Scientist: The target is an acyl-CoA thioesterase from Synechococcales: MYTLTKRVLPQHTDYAGVMWHGAYVQWLEEARVEALQAAGLGYAAMTAMGVDMPVVSLHLDYRQPLRHGDQVCVESRCPGQQGVRWPWISRFVCGDAVVAEASVNLVMVRGGRVLRRVPAQLKEVMDQLVRQAL

The starting minibinder is: GFKYKPRISIEFDYAMLGNLDLAFAIAREVLKKNEIPEKEAERILDEARENGYTPMQIARHTIMSISRYYR

In silico complex, binder last:
């Protein structure tokens, strides 16, 4: 499991100091990027191979608002490929509370085609990412 | 406009990733399913056209636009 620690800043909030939906989505993306880099996959390497991992589904459930000044742990894991989909399960934790939960599916794309099999060059990195989810 | 929605659910047919015309058609349907008004949906799609977005960029733009619309 990968943990991203963030603080809610004024740019993440509306007039009332409550964090807006897009800030959650941006933090989910950051968490995935950092998790992949920690497993050994930099964006430069993916770009050099012509590989991208676009989001094809996003489900986000708010339980409690986040406010300016809150410190948030975004806990994310990738349980492994299911067909062409790469699921990411995340929760947003503030203090002792899970304030939001998310499920994101990505697909791996090269040359405009969705890949069912991980390219050989990425196999160890993706295996490492999945091992970290356990 | 800004609208609060405590649960957001966005799904794409990933076939859009290989075809630009299909990408716009699928993005329009996704915007509609997420109750984005037609006028706002057209503005979102026009931005994608004006910027020459690829299918992957259209998908991301659609997700972010729905996210901004719903708080």
């Amino acid at each position: 499991m990968y943990t991203l620690t963030k603080r809610v800043l004024p740019q993440h909030t509306d007039y009332a100091g409550v964090m807006w939906h897009g800030a959650y989505v941006q933090w989910l993306e950051e968490a995935r990027v950092e998790a992949l880099q920690a497993a050994g996959l930099g964006y430069a390497a993916m770009t050099a191979m012509g590989v991208d991992m676009p989001v094809v589904s996003l489900h986000l459930d708010y339980r409690q608002p986040l406010r300016h000044g809150d410190q948030v742990c975004v806990e994310s894991r990738c349980p492994g490929q299911q067909g062409v989909r790469w699921p990411w399960i995340s929760r947003f934790v503030c203090g002792d509370a899970v304030v939001a939960e998310a499920s994101v599916n990505l697909v791996m794309v090269r040359g405009g085609r969705v890949l069912r099999r991980v390219p050989a060059q990425l196999k160890e990195v993706m295996d490492q990412l999945v091992r970290q989810a356990l | 406009g800004f609208k609060y929605k405590p649960r957001i659910s966005i799904e794409f047919d990933y076939a859009m990733l290989g075809n630009l015309d299909l990408a716009f058609a699928i993005a329009r349907e996704v915007l509609k399913k997420n109750e984005i008004p037609e006028k706002e949906a057209e503005r979102i799609l026009d931005e994608a056209r004006e910027n020459g977005y690829t299918p992957m960029q259209i998908a991301r733009h659609t997700i972010m636009s729905i996210s901004r619309y719903y708080r």

Colleague: All structures and outcomes here are predicted, with nothing measured.

Scientist: The first step is K5F, where the binder's loop residue Lys5 grazes target Tyr62. Could it weaken the interaction?

Colleague: Yes, it is predicted to. Phe5 has no reliable placement, so the contacts offer no explanation. The start remains the working design.

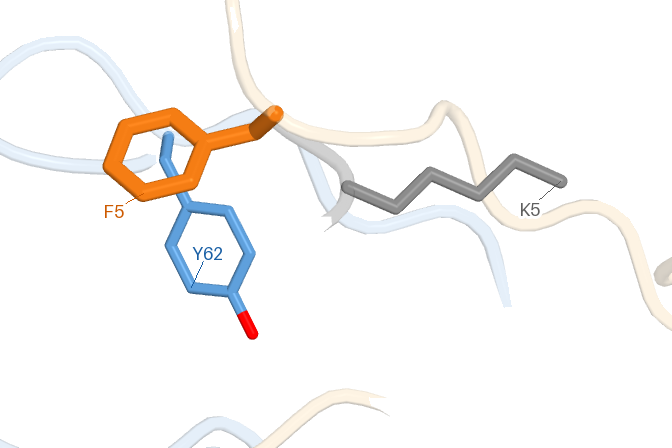
K5F laid onto the earlier pose, with the old side chain gray, the new one orange and target Tyr62 blue. Each close-up shows one of several predicted models, with close polar atoms joined by dashes; the description keeps to bonds found in a majority of the models.

Scientist: Met64, in the binder's fourth helix, rests against target Val25. How would you characterise M64G?

Colleague: Greatly impaired binding is predicted, with an uncertain pose. Glycine probably both removes a hydrophobic contact and loosens the helix. Met64 stays.

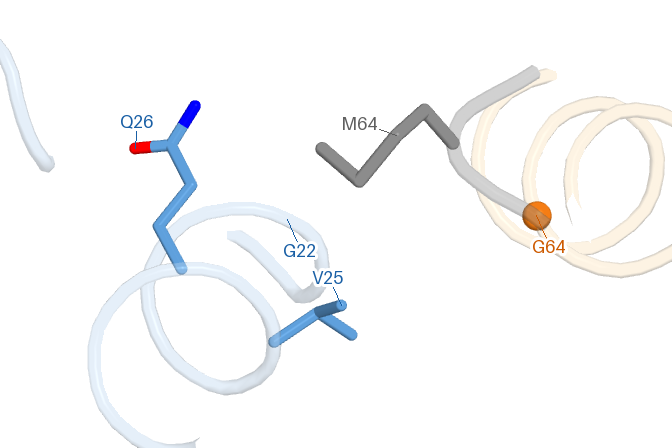
M64G laid onto the earlier pose, with target Gly22, Val25 and Gln26.

Scientist: The binder's terminal Arg71 forms a salt bridge with target Asp14 and lies against target Trp20. What affinity change is expected for R71E?

Colleague: A predicted decrease, so we keep arginine. The new geometry is unclear, but glutamate may be repelled by Asp14.

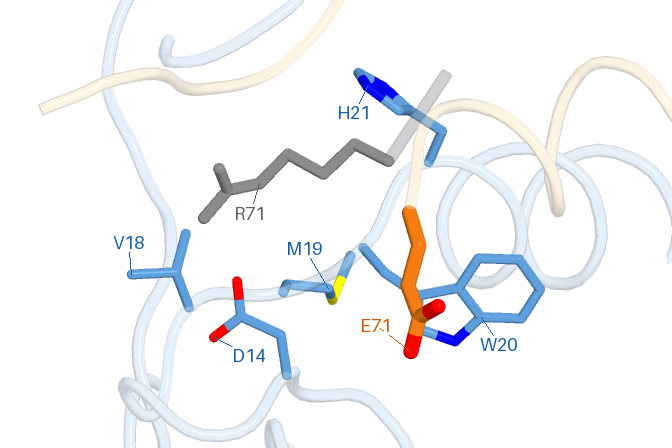
R71E with target Asp14, Trp20 and nearby residues.

Scientist: Binder Phe2, in a loop, has no lasting target contact, and Gly18, in the first helix, brushes target Gly112. Does F2K+G18E cost us anything?

Colleague: No, predicted binding improves greatly, and this becomes the working design. Lys2 also lacks a steady partner. Glu18 lies against target Arg113 and Val114 and hydrogen-bonds to the Val114 backbone, while binder Leu17 gains contact with Val114. Securing that target loop plausibly helps, though this step cannot separate the two substitutions.

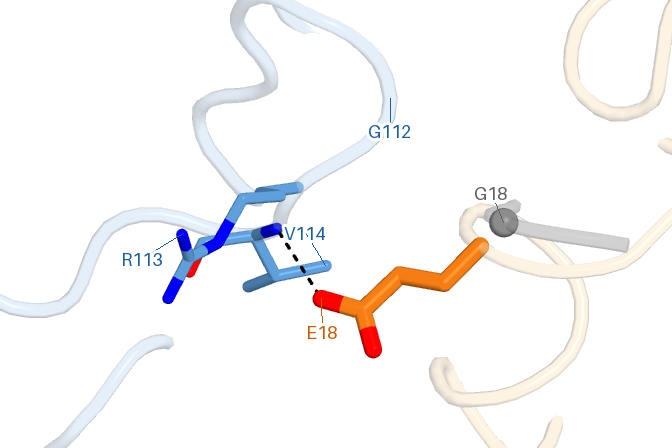
G18E with target Gly112, Arg113 and Val114.

Scientist: Binder Lys5 now rests on target Tyr62. Ile8, in the binder's strand, contacts target His21 and pairs backbones with target Leu60. Could K5E+I8L weaken the interaction?

Colleague: Yes, weaker binding is expected, and neither is kept. Glu5 only skims His21, while Leu8 retains the backbone bond but shifts its side chain to target Leu58. Binder Glu11 and Met64 gain contacts, but Leu17 and Glu18 stop packing against target Val114. Either substitution could be responsible.

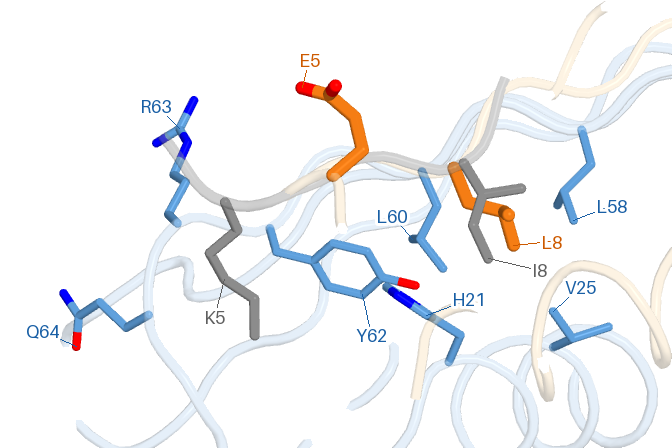
K5E+I8L with target residues including His21, Leu58, Leu60 and Tyr62.

Scientist: Arg68, in the binder's fourth helix, leans on target Trp20. Characterise the outcome of R68F.

Colleague: Modelled binding is impaired, so Arg68 stays. Phe68 hardly reaches Trp20, suggesting that a long, flexible side chain meets this ring more easily than a rigid aromatic one.

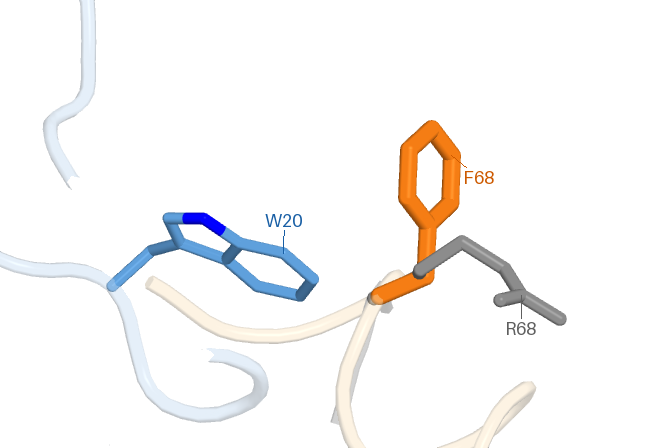
R68F with target Trp20.

Scientist: Glu11, in the binder's strand, hydrogen-bonds to target His59 and forms a salt bridge with target Arg85. What is the expected affinity change for E11A?

Colleague: A predicted increase, and E11A joins the working design. Ala11 only brushes target Val56 and Ser57, but binder Tyr14 now settles against Arg85. Perhaps removing glutamate frees that arginine, and the old polar contacts did little to repay the cost of shedding water.

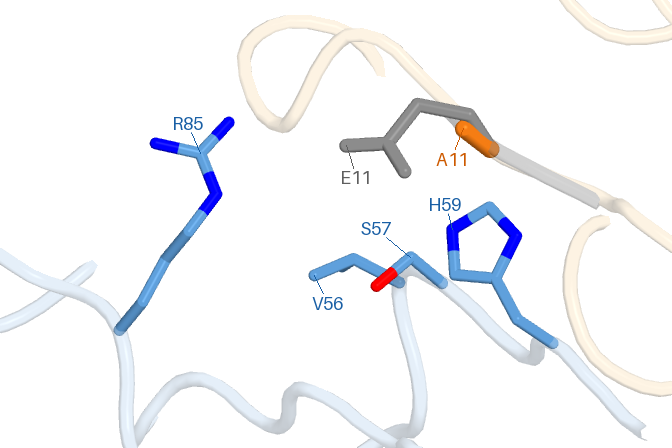
E11A with target Val56, Ser57, His59 and Arg85.

Scientist: The binder's loop residue Tyr4 lies along target Tyr62, Arg63, Gln64 and Pro65. Does Y4R cost us any binding?

Colleague: Yes, a large loss is predicted, so Tyr4 stays. No dependable pose emerges. Arginine may be a poor replacement for the broad ring, and its charge could be unwelcome near Arg63.

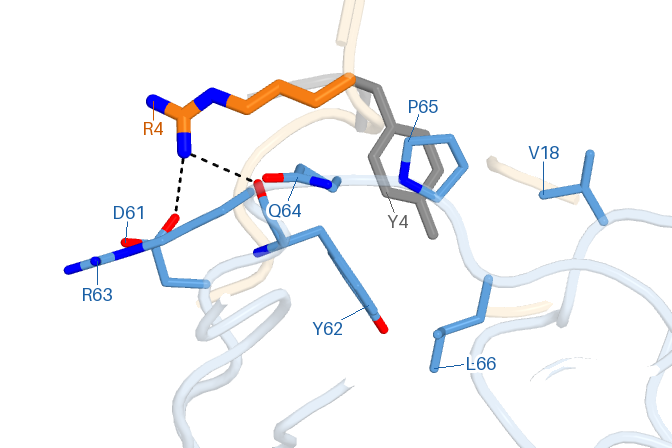
Y4R with target residues including Tyr62, Arg63, Gln64 and Pro65.

Scientist: Back to binder Lys5, against target Tyr62. Could K5M weaken the interaction?

Colleague: Yes, it is expected to weaken it greatly. Met5 moves onto target Pro65, while binder Tyr4 loses target Tyr62, Gln64 and Pro65. Methionine may compete with its neighbour for that surface. We keep lysine.

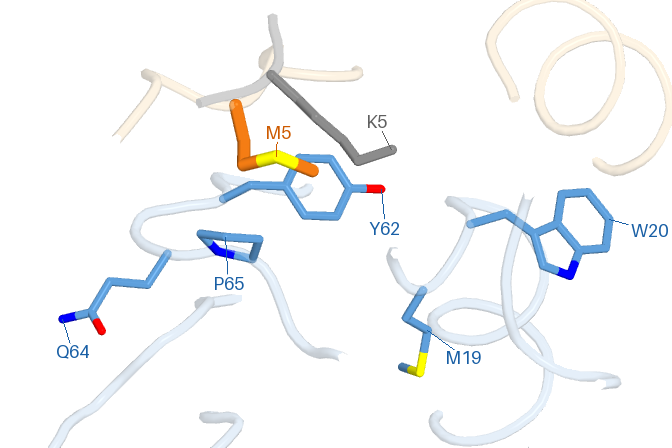
K5M with target residues including Tyr62, Gln64 and Pro65.

Scientist: Binder Glu18 contacts target Arg113 and Val114, bonding to the latter's backbone. How would you characterise E18P?

Colleague: Severely impaired binding is predicted, and the pose is unresolved. Proline cannot reproduce that side-chain hydrogen bond and may distort the first helix. Glu18 stays.

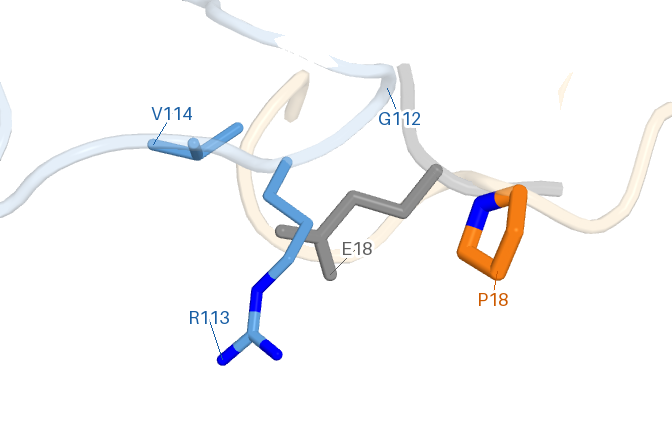
E18P laid onto the earlier pose, with target Gly112, Arg113 and Val114.

Scientist: Met56, in the binder's fourth helix, sits against target Asp52 and Pro54. What affinity change is expected for M56H?

Colleague: A computed decrease, so it is set aside. His56 keeps both contacts and adds a hydrogen bond to Asp52, and binder Pro6 gains a backbone bond to target Tyr62. However, binder Tyr4 loses target Tyr62, Gln64 and Pro65, which may outweigh those gains.

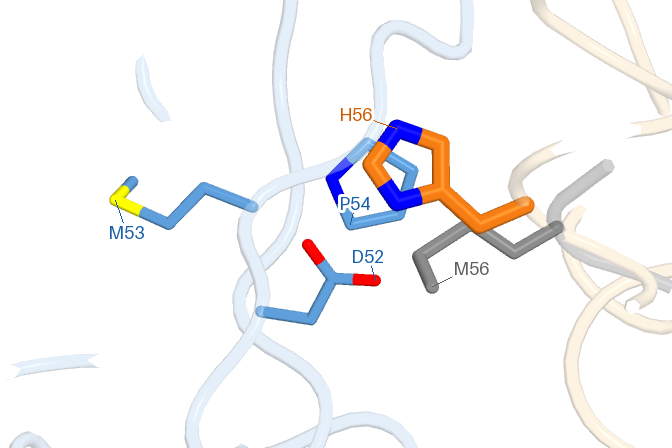
M56H with target Asp52, Met53 and Pro54.

Scientist: Ser9, in the binder's strand, hydrogen-bonds to target His59. Does S9T cost us anything?

Colleague: Yes, much predicted binding is lost, and serine stays. Thr9 keeps the bond and adds packing against His59, while binder Lys5 loses target Tyr62 and binder Leu17 loses target Val109. The extra methyl might shift the strand, but the local contacts do not explain so large a drop.

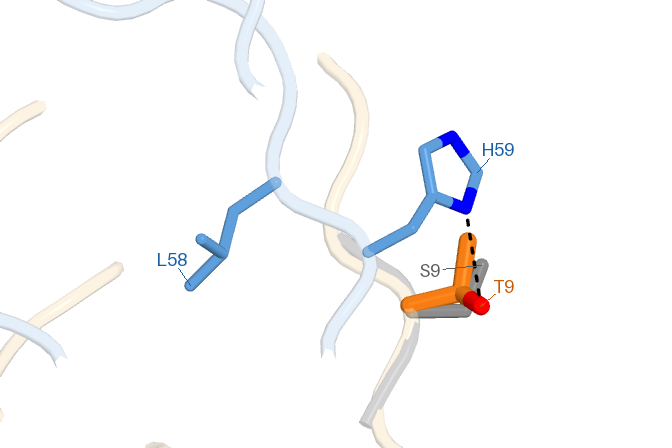
S9T with target Leu58 and His59.

Scientist: Return to binder Met56, against target Asp52 and Pro54. Could M56K weaken the interaction?

Colleague: Yes, that is the prediction, so methionine remains. Lys56 retains both contacts and adds a salt bridge to Asp52. Since histidine also gains a polar bond and fares worse, this spot probably prefers a nonpolar side chain.

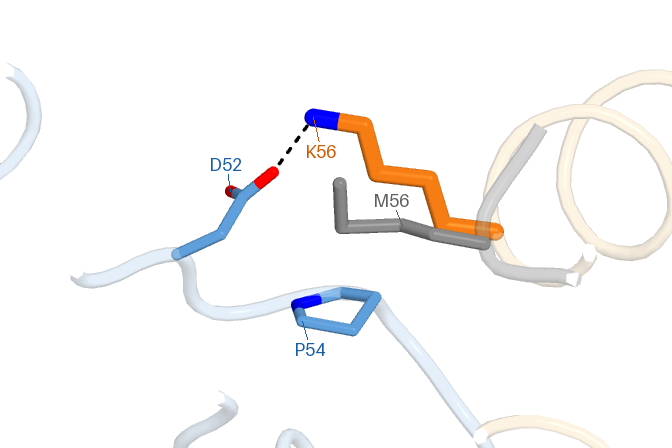
M56K with target Asp52 and Pro54.

Scientist: Ile63, in the binder's fourth helix, meets target Val55. Characterise the outcome of I63P.

Colleague: Modelled binding is greatly impaired, with no trustworthy pose. Proline lacks the backbone NH that a helix needs, so it probably disrupts both the helix and its hydrophobic contact. Ile63 stays.

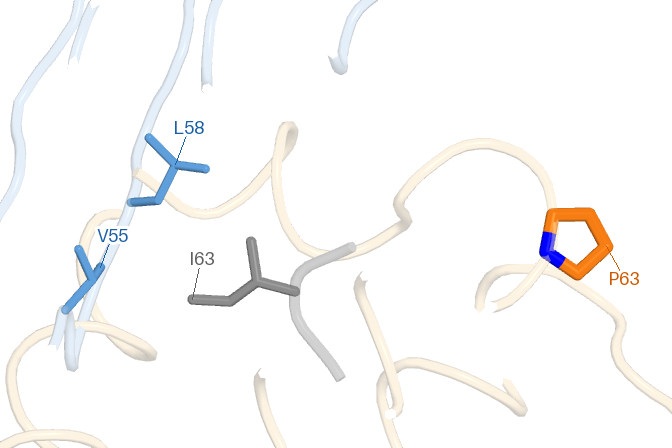
I63P laid onto the earlier pose, with target Val55 and Leu58.

Scientist: Binder Glu18 still holds target Arg113 and Val114. What is the expected affinity change for E18Q?

Colleague: A large predicted decrease, so glutamate stays. Gln18 makes no persistent contact, binder Tyr14 loses target Arg85, and binder Leu17 loses target Val109 and Val114. Glutamine is similar in size, which suggests that the charge matters, perhaps by strengthening the bond to the backbone and attracting Arg113.

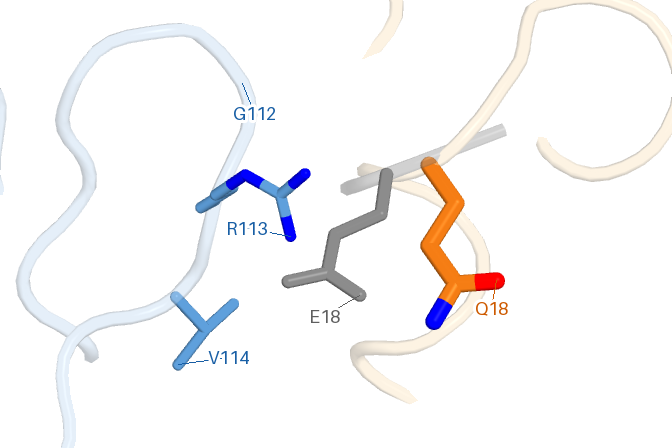
E18Q with target Gly112, Arg113 and Val114.

Scientist: The binder's loop residue Pro6 lightly touches target Tyr62. Does P6D cost us any binding?

Colleague: Yes, the predicted loss is large, and we keep proline. The variant cannot be placed reliably. Proline's rigidity may matter more than its contact, by shaping the loop leading into the strand.

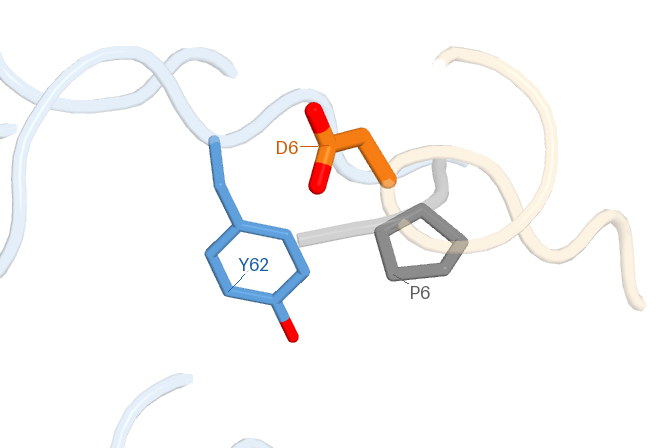
P6D laid onto the earlier pose, with target Tyr62.

Scientist: Ser67, in the binder's fourth helix, touches and hydrogen-bonds to target His21. Could S67L weaken the interaction?

Colleague: Unlikely; it is predicted to strengthen it, and it enters the working design. Leu67 gives up the hydrogen bond but nestles against target His21 and Val25, while binder Tyr70 gains a backbone hydrogen bond to His21. Leucine probably covers this partly hydrophobic patch more fully.

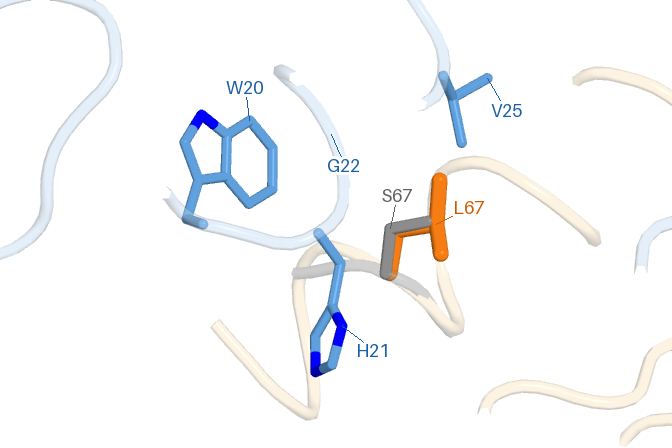
S67L with target Trp20, His21, Gly22 and Val25.

Scientist: Which design comes out best overall?

Colleague: The one carrying F2K+E11A+G18E+S67L, predicted to bind far better than the start: GKKYKPRISIAFDYAMLENLDLAFAIAREVLKKNEIPEKEAERILDEARENGYTPMQIARHTIMSILRYYR

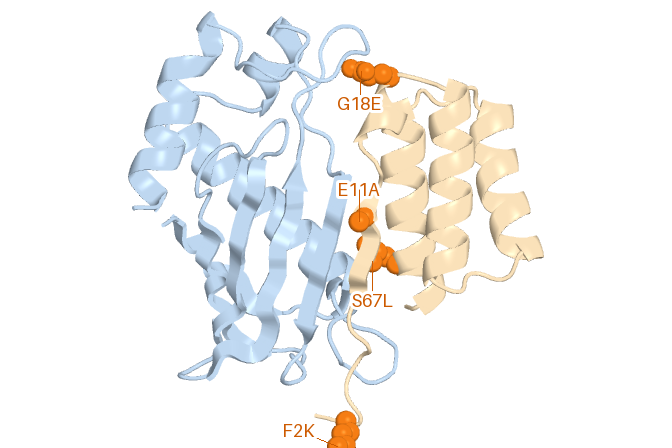
The final complex, with the target pale blue, the binder pale orange and side chains that differ from the start as orange spheres.

Scientist: What does this target want from a binder?

Colleague: The predictions favor a strand whose Ile8, Ile10 and Phe12 pair backbones with target Leu60, Leu58 and Val56. Along it, serine is preferred to threonine at position 9, and alanine to glutamate at 11.

In the binder's first helix, they favor a carboxylate at 18 beside target Arg113 and Val114, with Tyr14 and Leu17 also packing against Val114. The fourth helix does best with nonpolar side chains at 56, 63, 64 and 67, facing the surface around target Pro54, Val55, Val25 and His21. Binder Arg68 and Arg71 are favored beside target Trp20, as are binder Tyr4, Lys5 and Pro6 in the loop near target Tyr62.

They argue against proline or glycine at the helical contact positions tried, and against trusting an added hydrogen bond or salt bridge alone. A local gain can come with lost packing elsewhere, so each substitution needs judging across the whole interface.